The binder covers a mixed surface on protein adenylyltransferase, where exposed leucine and valine side chains on a helix lie beside strands and loops bearing both charged and nonpolar groups.

Target sequence: MSKEEIFEKIARLLKNRGVRKVAVFGSYVRGEEKPESDIDIIVEFSERKSLLELVKIERELSEVLGIKVDLLTEKSISPYLIDTIKREMKVIYG

Starting minibinder, 91 residues: SPYAGVRARLPGLSEEDRAVVRWLIAKFQRHARSDDVPYRRLRLHPGIYRVRLLAQSSPDPRLKSALRDLHATQLRRAAAVAARERREAAQ

The predicted pose of the binder on its target:
Amino acid sequence: MSKEEIFEKIARLLKNRGVRKVAVFGSYVRGEEKPESDIDIIVEFSERKSLLELVKIERELSEVLGIKVDLLTEKSISPYLIDTIKREMKVIYG
Amino acid sequence: SPYAGVRARLPGLSEEDRAVVRWLIAKFQRHARSDDVPYRRLRLHPGIYRVRLLAQSSPDPRLKSALRDLHATQLRRAAAVAARERREAAQ
């Protein structure tokens, strides 16, 4: 599965969960990913999700994709790092 | 393993809660091994500090205790990573 196909599948799966915006950042955006790398996703849901719900969605995405997913919301990210992430992220939906 | 104390709490949890805690442990272990230098600090901050909030909001005292131990373990690992980075920078 190509990186583009992976991103398209992520967008489809998350769209079914009520997302407004989905972006990828980290090694997958920089082309530096390794087989064991998590795919780093920042997501905005149309309605607030609890942290427990986020963990469950993260696990389910990882199972369907066969790739470990690290699913984050803007509020879950340190203010120290959010600007860095926003500069490199690639919006894949929304 | 730095997570042995947290893993010792797993038998007292529901199957669903064990799966959550096990998933978080595995994630933090992968992040601690990551060579992704731009986001090394991500492994010390985002998601990890939200574990404390998850523990605070959890009604089950056994899940709360497991998540508190996980948070404490992650803080110790963050300190160990920072100490190693200081040693490497001095060389």

All structures here are modelled, and every effect on binding is predicted from them rather than measured. Each mutant is compared with the parent sequence, the best design up to that point.

## Positions 30 and 41

The first mutant changes R to P at position 30 and R to Y at position 41. Binder R30 forms a salt bridge with target D38, and R41 rests on target L81. Following these mutations, the binder is predicted to bind far less tightly. No reliable pose emerges; proline may disrupt helix 2, though tyrosine could also contribute.

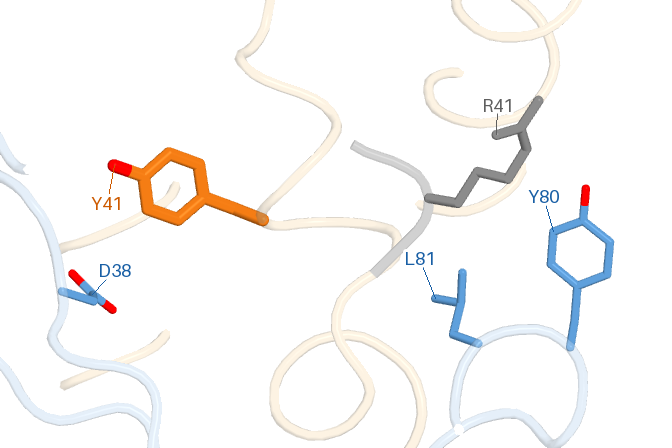
R (gray) to Y (orange) at position 41, overlaid on the parent pose near target D38, Y80 and L81 (blue). Only one of the repeated predictions is pictured each time, with dashes for its possible hydrogen bonds; the discussion ignores those that don't recur across predictions.

## Positions 23 and 24

Next come W to Q at position 23 and L to F at position 24. W23 lies across target E58, R59, S62 and K68, while L24 grazes target V55. With this pair, computed binding comes out weaker. Q23 hydrogen-bonds to target E58 and R59, and F24 meets V55, but these contacts apparently cannot replace the broad indole ring.

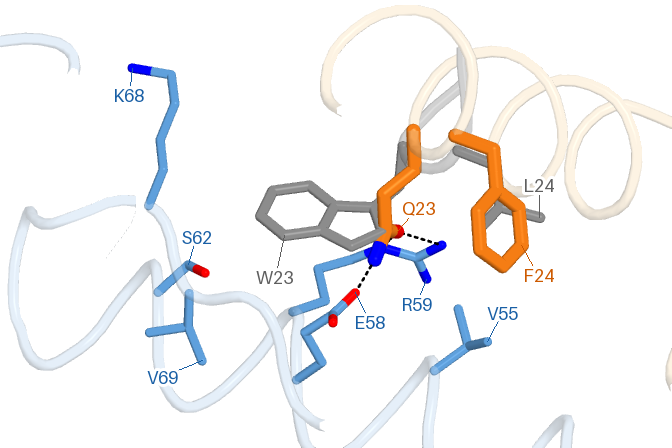
W to Q at position 23 and L to F at position 24, near target V55, E58 and R59.

## Positions 46 and 75

This mutant changes P to M at position 46, which touches target L81, and L to I at position 75, which has no steady target contact. When both are applied, predicted binding strengthens, and the mutant becomes the parent sequence. M46 reaches target L72 as well as L81, while I75 remains unengaged. Methionine plausibly covers more nonpolar surface, and removing proline may steady helix 3.

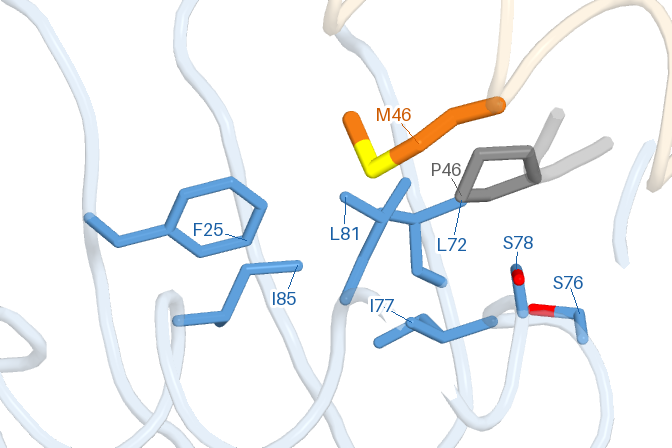
P to M at position 46, near target F25, L72 and L81.

## Positions 30 and 49

The mutations are R to K at position 30, which pairs with target D38, and Y to L at position 49, which covers target S76 through P79. The binder is expected to hold less tightly. K30 keeps the salt bridge, but L49 makes no lasting contact, so uncovering that loop is the likelier cost.

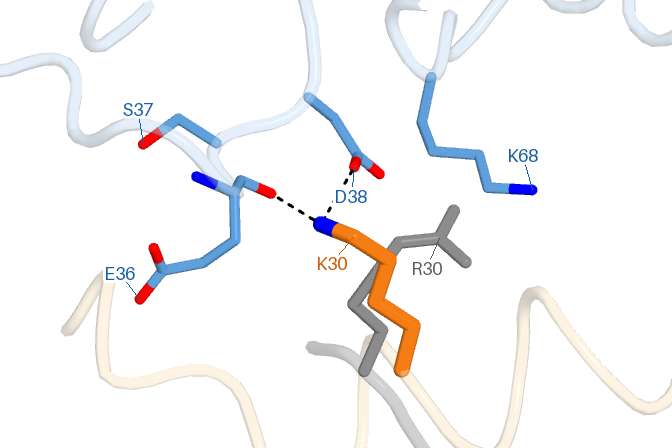
R to K at position 30, near target E36, D38 and K68.

## Positions 36 and 43

Here D to L at position 36 accompanies R to K at position 43. Loop residue D36 pairs with target R30 but sits near the like-charged E32; R43 pairs with target D40. Modelled binding comes out stronger, and both mutations are carried forward. K43 bridges target D40 and D70, while L36 only brushes target K34. The extra salt bridge and relief of repulsion may both help.

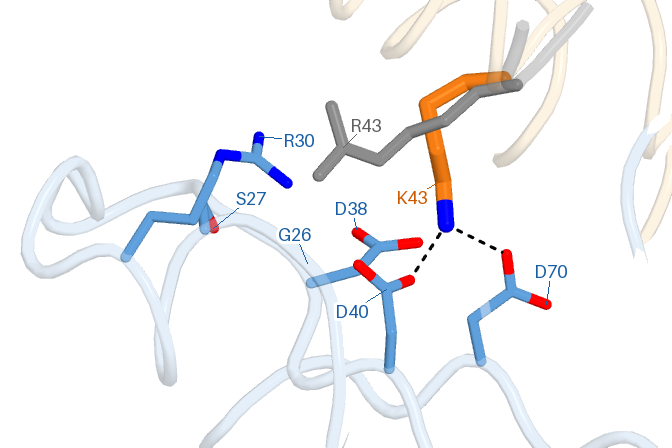
R to K at position 43, near target D38, D40 and D70.

## Positions 20 and 30

Now V to F at position 20 joins R to K at position 30. V20 sits against target L52 and V55, and binder R30 pairs with target D38. When these are applied, predicted binding weakens greatly. The pose shifts, and F20 trades target L52 for R59. K30 again keeps its salt bridge, suggesting that the bulky ring adds to any cost of lysine.

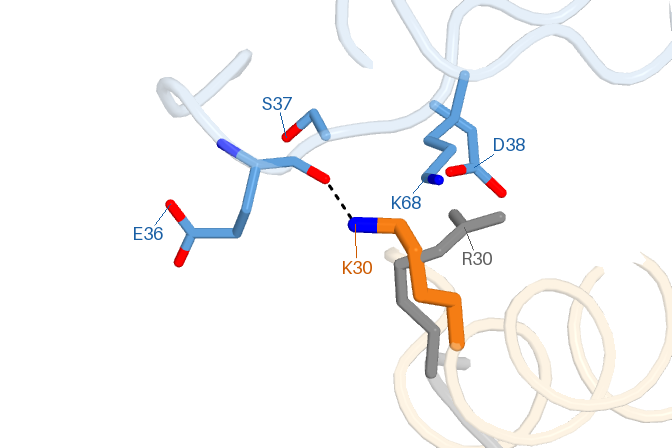
R to K at position 30, beside target E36, S37, D38 and K68.

## Positions 36 and 54

The same mutation, L to Y, is made at positions 36 and 54. L36 skims target K34, while L54 contacts target L51 and V55. The binder is predicted to bind less tightly. Y36 hardly engages, Y54 retains only L51, and binder R50 loses its salt bridge to target E58. Leucine probably fits the helix's nonpolar patch better.

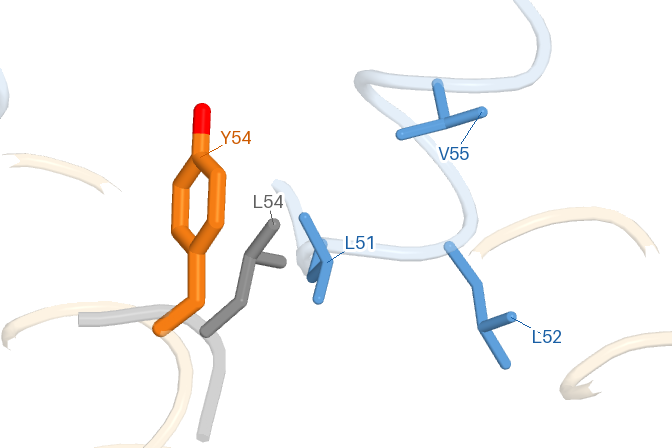
L to Y at position 54, near target L51, L52 and V55.

## Positions 17 and 30

This mutant changes D to S at position 17, marginally touching target L52, and R to L at position 30, the partner of target D38. With both, computed binding comes out much weaker. S17 has no steady contact. L30 still meets target D38 and K68 but cannot form a salt bridge, which suggests that charge matters here.

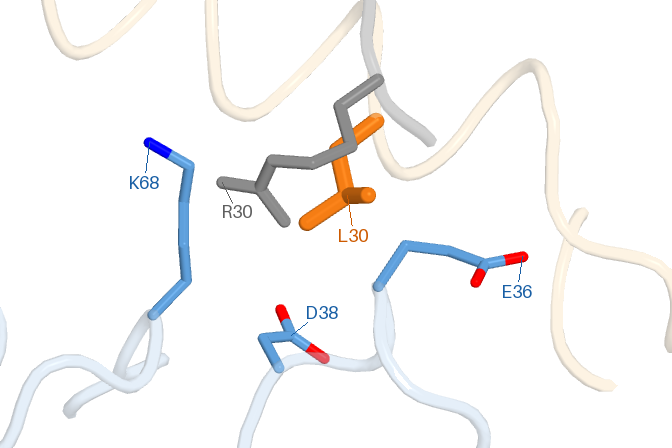
R to L at position 30, near target E36, D38 and K68.

## Positions 24 and 63

Next is L to W at positions 24 and 63, whose leucines touch target V55 and L52, respectively. When both are applied, binding is expected to weaken sharply. The complex cannot be modelled with confidence, so contacts offer no explanation. Two large rings may crowd the interface or the binder's own core.

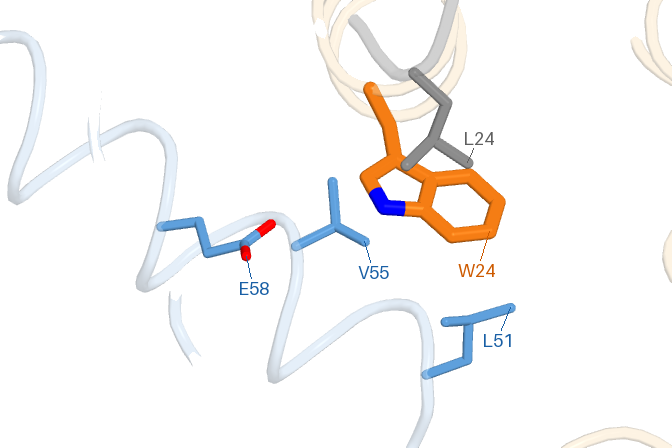
L to W at position 24, near target L51, V55 and E58.

## Positions 39 and 63

The mutations are Y to F at position 39, now only grazing target S37 and D38, and L to M at position 63, resting on target L52. Following them, the binder is predicted to hold far less tightly. F39 scarcely reaches target R30, M63 loses its contact, and binder L54 leaves target V55. Thinner nonpolar packing may contribute, although the missing hydroxyl could matter too.

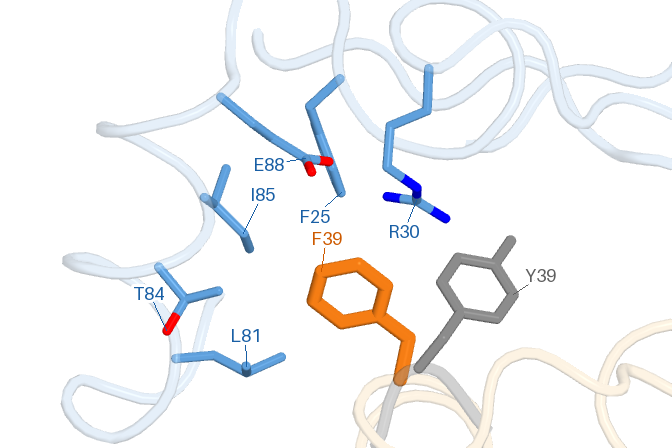
Y to F at position 39, with the parent overlaid on the new pose, near target F25, R30 and E88.

## Positions 43 and 46

Here K to L at position 43 accompanies M to W at position 46. K43 bridges target D40 and D70; M46 nestles among target F25, L72 and L81. Modelled binding comes out far weaker. The binder adopts a different pose, with W46 against target L72, S76 and I77. Leucine forfeits both salt bridges, and tryptophan may be too large for methionine's site.

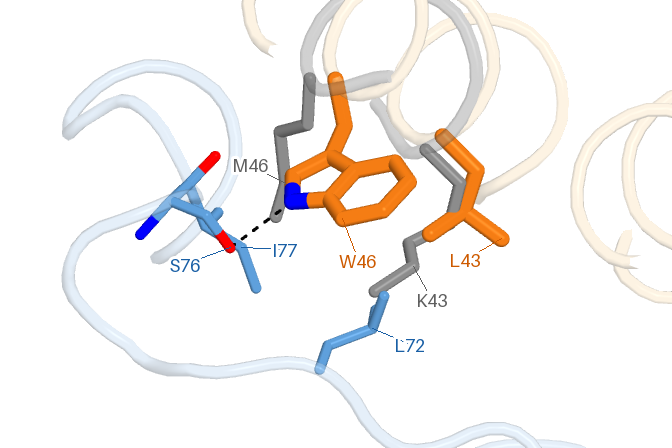
M to W at position 46 and K to L at position 43, with the parent overlaid on the new pose, near target L72, S76 and I77.

## Positions 43 and 49

This mutant changes K to G at position 43, the partner of target D40 and D70, and Y to E at position 49, which lies over target S76 through P79. When these are applied, predicted binding weakens greatly. Neither new residue holds a target contact. Two anchors seem to be lost together, and glycine may also loosen helix 3.

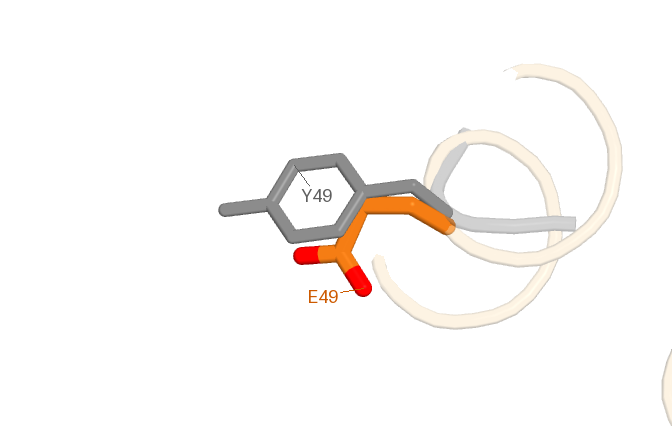
Y to E at position 49, with the parent overlaid on the new pose and no target residue close enough to draw.

## Positions 27 and 53

Next come K to Y at position 27 and L to M at position 53. K27 bridges target E58 and D70, and L53 contacts target L51 and S76. The binder is expected to bind less tightly. Both replacements only skim the target, so lost charge pairing and looser packing probably share the cost.

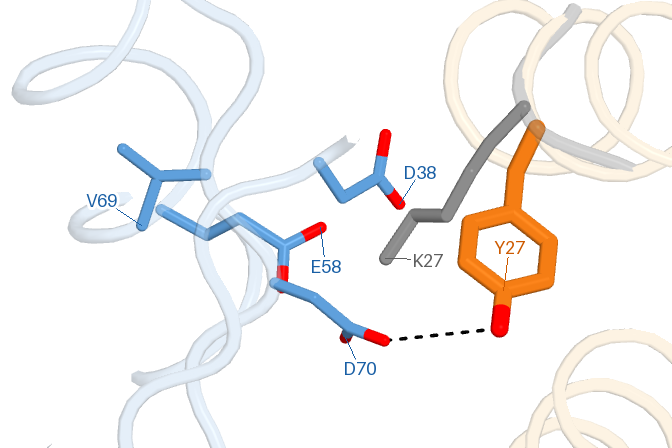
K to Y at position 27, near target D38, E58 and D70.

## Positions 17 and 42

The mutations are D to P at position 17, just touching target L52, and L to Y at position 42, resting on target L81. With this pair, computed binding comes out weaker. Y42 adds target F25, but P17 makes no steady contact, and binder H31 and L53 lose some packing. Either the ring or a proline in helix 2 might disturb the fit.

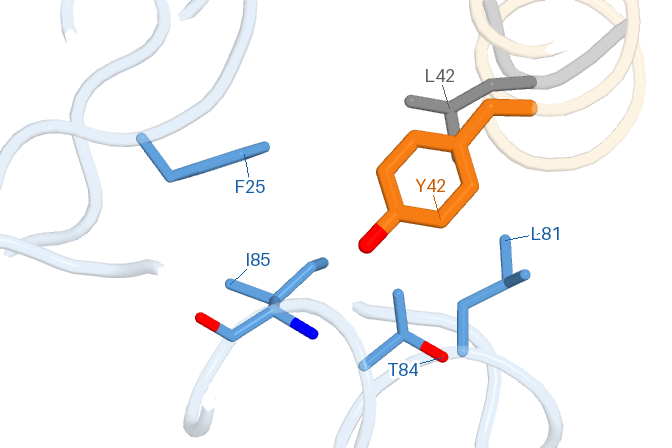
L to Y at position 42, near target F25 and L81.

## Positions 42 and 43

Now L to F at position 42, beside target L81, joins K to Y at position 43, the partner of target D40 and D70. When both are applied, binding is expected to weaken substantially. F42 adds target F25 and I85, while Y43 hydrogen-bonds to D40. The extra packing apparently fails to repay two lost salt bridges.

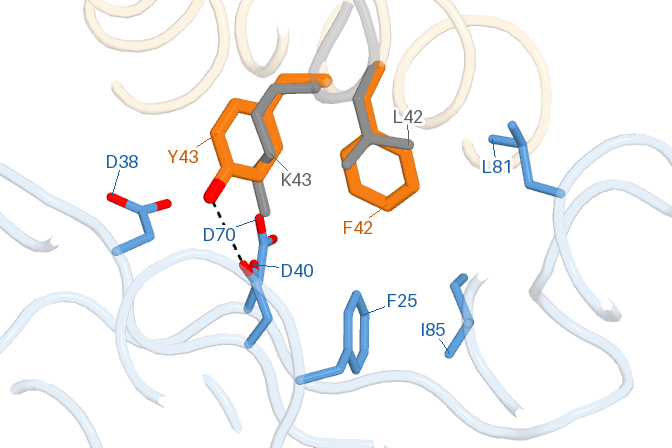
L to F at position 42 and K to Y at position 43, near target F25, D40, D70 and L81.

## Positions 18 and 42

This mutant changes R to Q at position 18, which has no steady target contact, and L to R at position 42, which touches target L81. Following these mutations, the binder is predicted to bind more tightly, and it becomes the parent sequence. Q18 stays unengaged, while R42 pairs with target E88 despite the nearby positive charge of target R30. Binder K27 also gains a salt bridge to target D38 and a hydrogen bond to the target's V69 backbone. These polar contacts plausibly explain the gain, though neither mutation is tested alone.

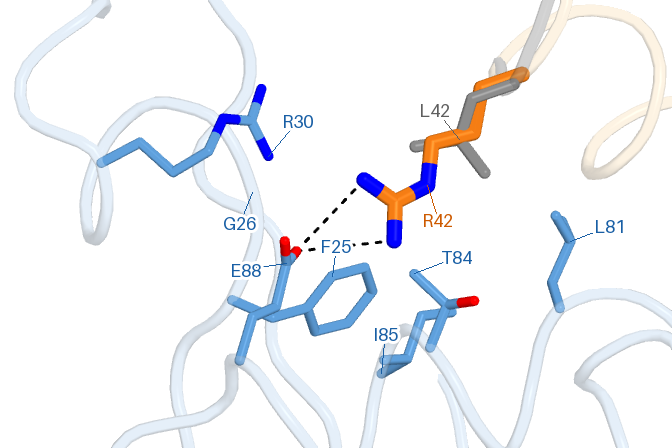
L to R at position 42, near target R30, L81 and E88.

## Positions 46 and 53

Here M to I at position 46 accompanies L to V at position 53. M46 contacts target F25 and L81, and L53 contacts target L51 and S76. Modelled binding comes out weaker. I46 trades F25 for target L72, and V53 loses S76. These shorter, beta-branched side chains probably lack reach and suit a helix less well.

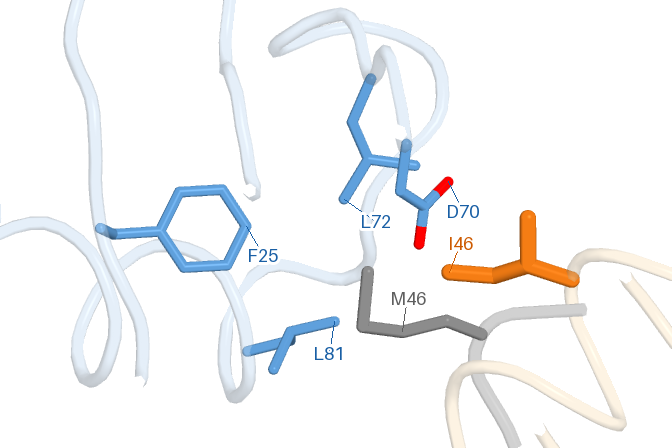
M to I at position 46, near target F25, L72 and L81.

## Positions 23 and 63

The mutations are W to E at position 23, spanning target E58, R59 and S62, and L to F at position 63, against target L52. When they are applied, predicted binding weakens sharply. F63 keeps its contact, but E23 faces the like-charged E58, and binder K27 loses several interactions. Repulsion and loss of the indole are the likely causes.

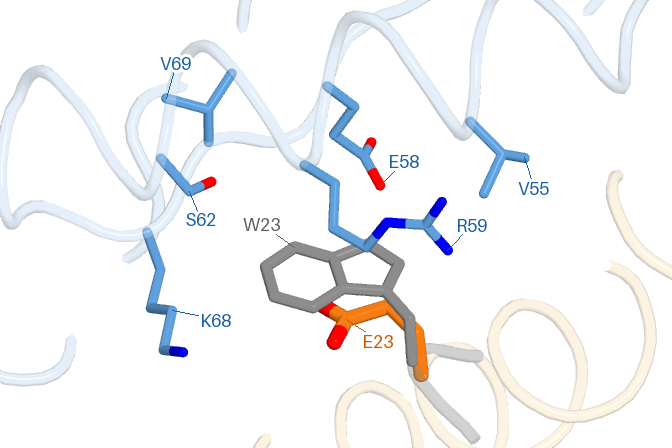
W to E at position 23, near target E58, R59 and S62.

## What the target wants

The best design carries R to Q at position 18, D to L at 36, L to R at 42, R to K at 43, P to M at 46 and L to I at 75. Its interface is modelled with confidence, and it is predicted to bind far more tightly than the start.

Final sequence: SPYAGVRARLPGLSEEDQAVVRWLIAKFQRHARSDLVPYRRRKLHMGIYRVRLLAQSSPDPRLKSALRDLHATQIRRAAAVAARERREAAQ

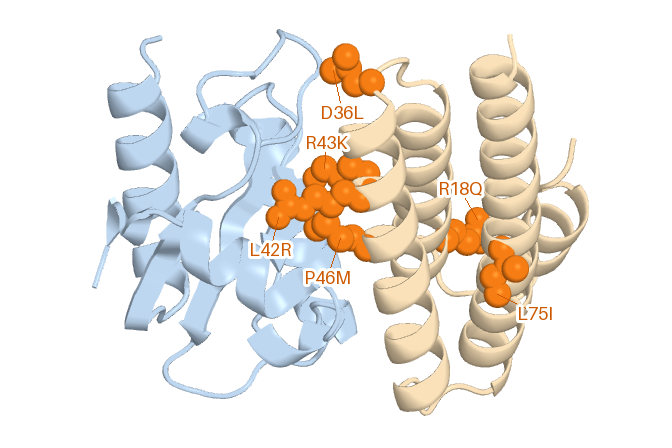
The final complex, with the target pale blue, the binder pale orange and side chains that differ from the start as orange spheres.

The predictions favor positive side chains facing the target's acidic groups. Binder K27, R30 and K43 together engage target D38, D40, E58 and D70, while binder R42 reaches target E88. Arginine appears preferable at position 30 and lysine at 43, although paired mutations leave individual contributions uncertain.

Around these charges, the predictions favor aromatic rings at binder W23, across the target helix, and Y49, over the target's S76 to P79 loop. Flexible M46 suits target F25 and L81, and the binder's aliphatic V20, L53, L54 and L63 cover the patch formed by target L51, L52 and V55. The models argue against removing charge at binder positions 27, 30 or 43, placing acids at 23 or 49, introducing bulky rings at 20, 24, 46, 54 or 63, and putting proline within the binding helices.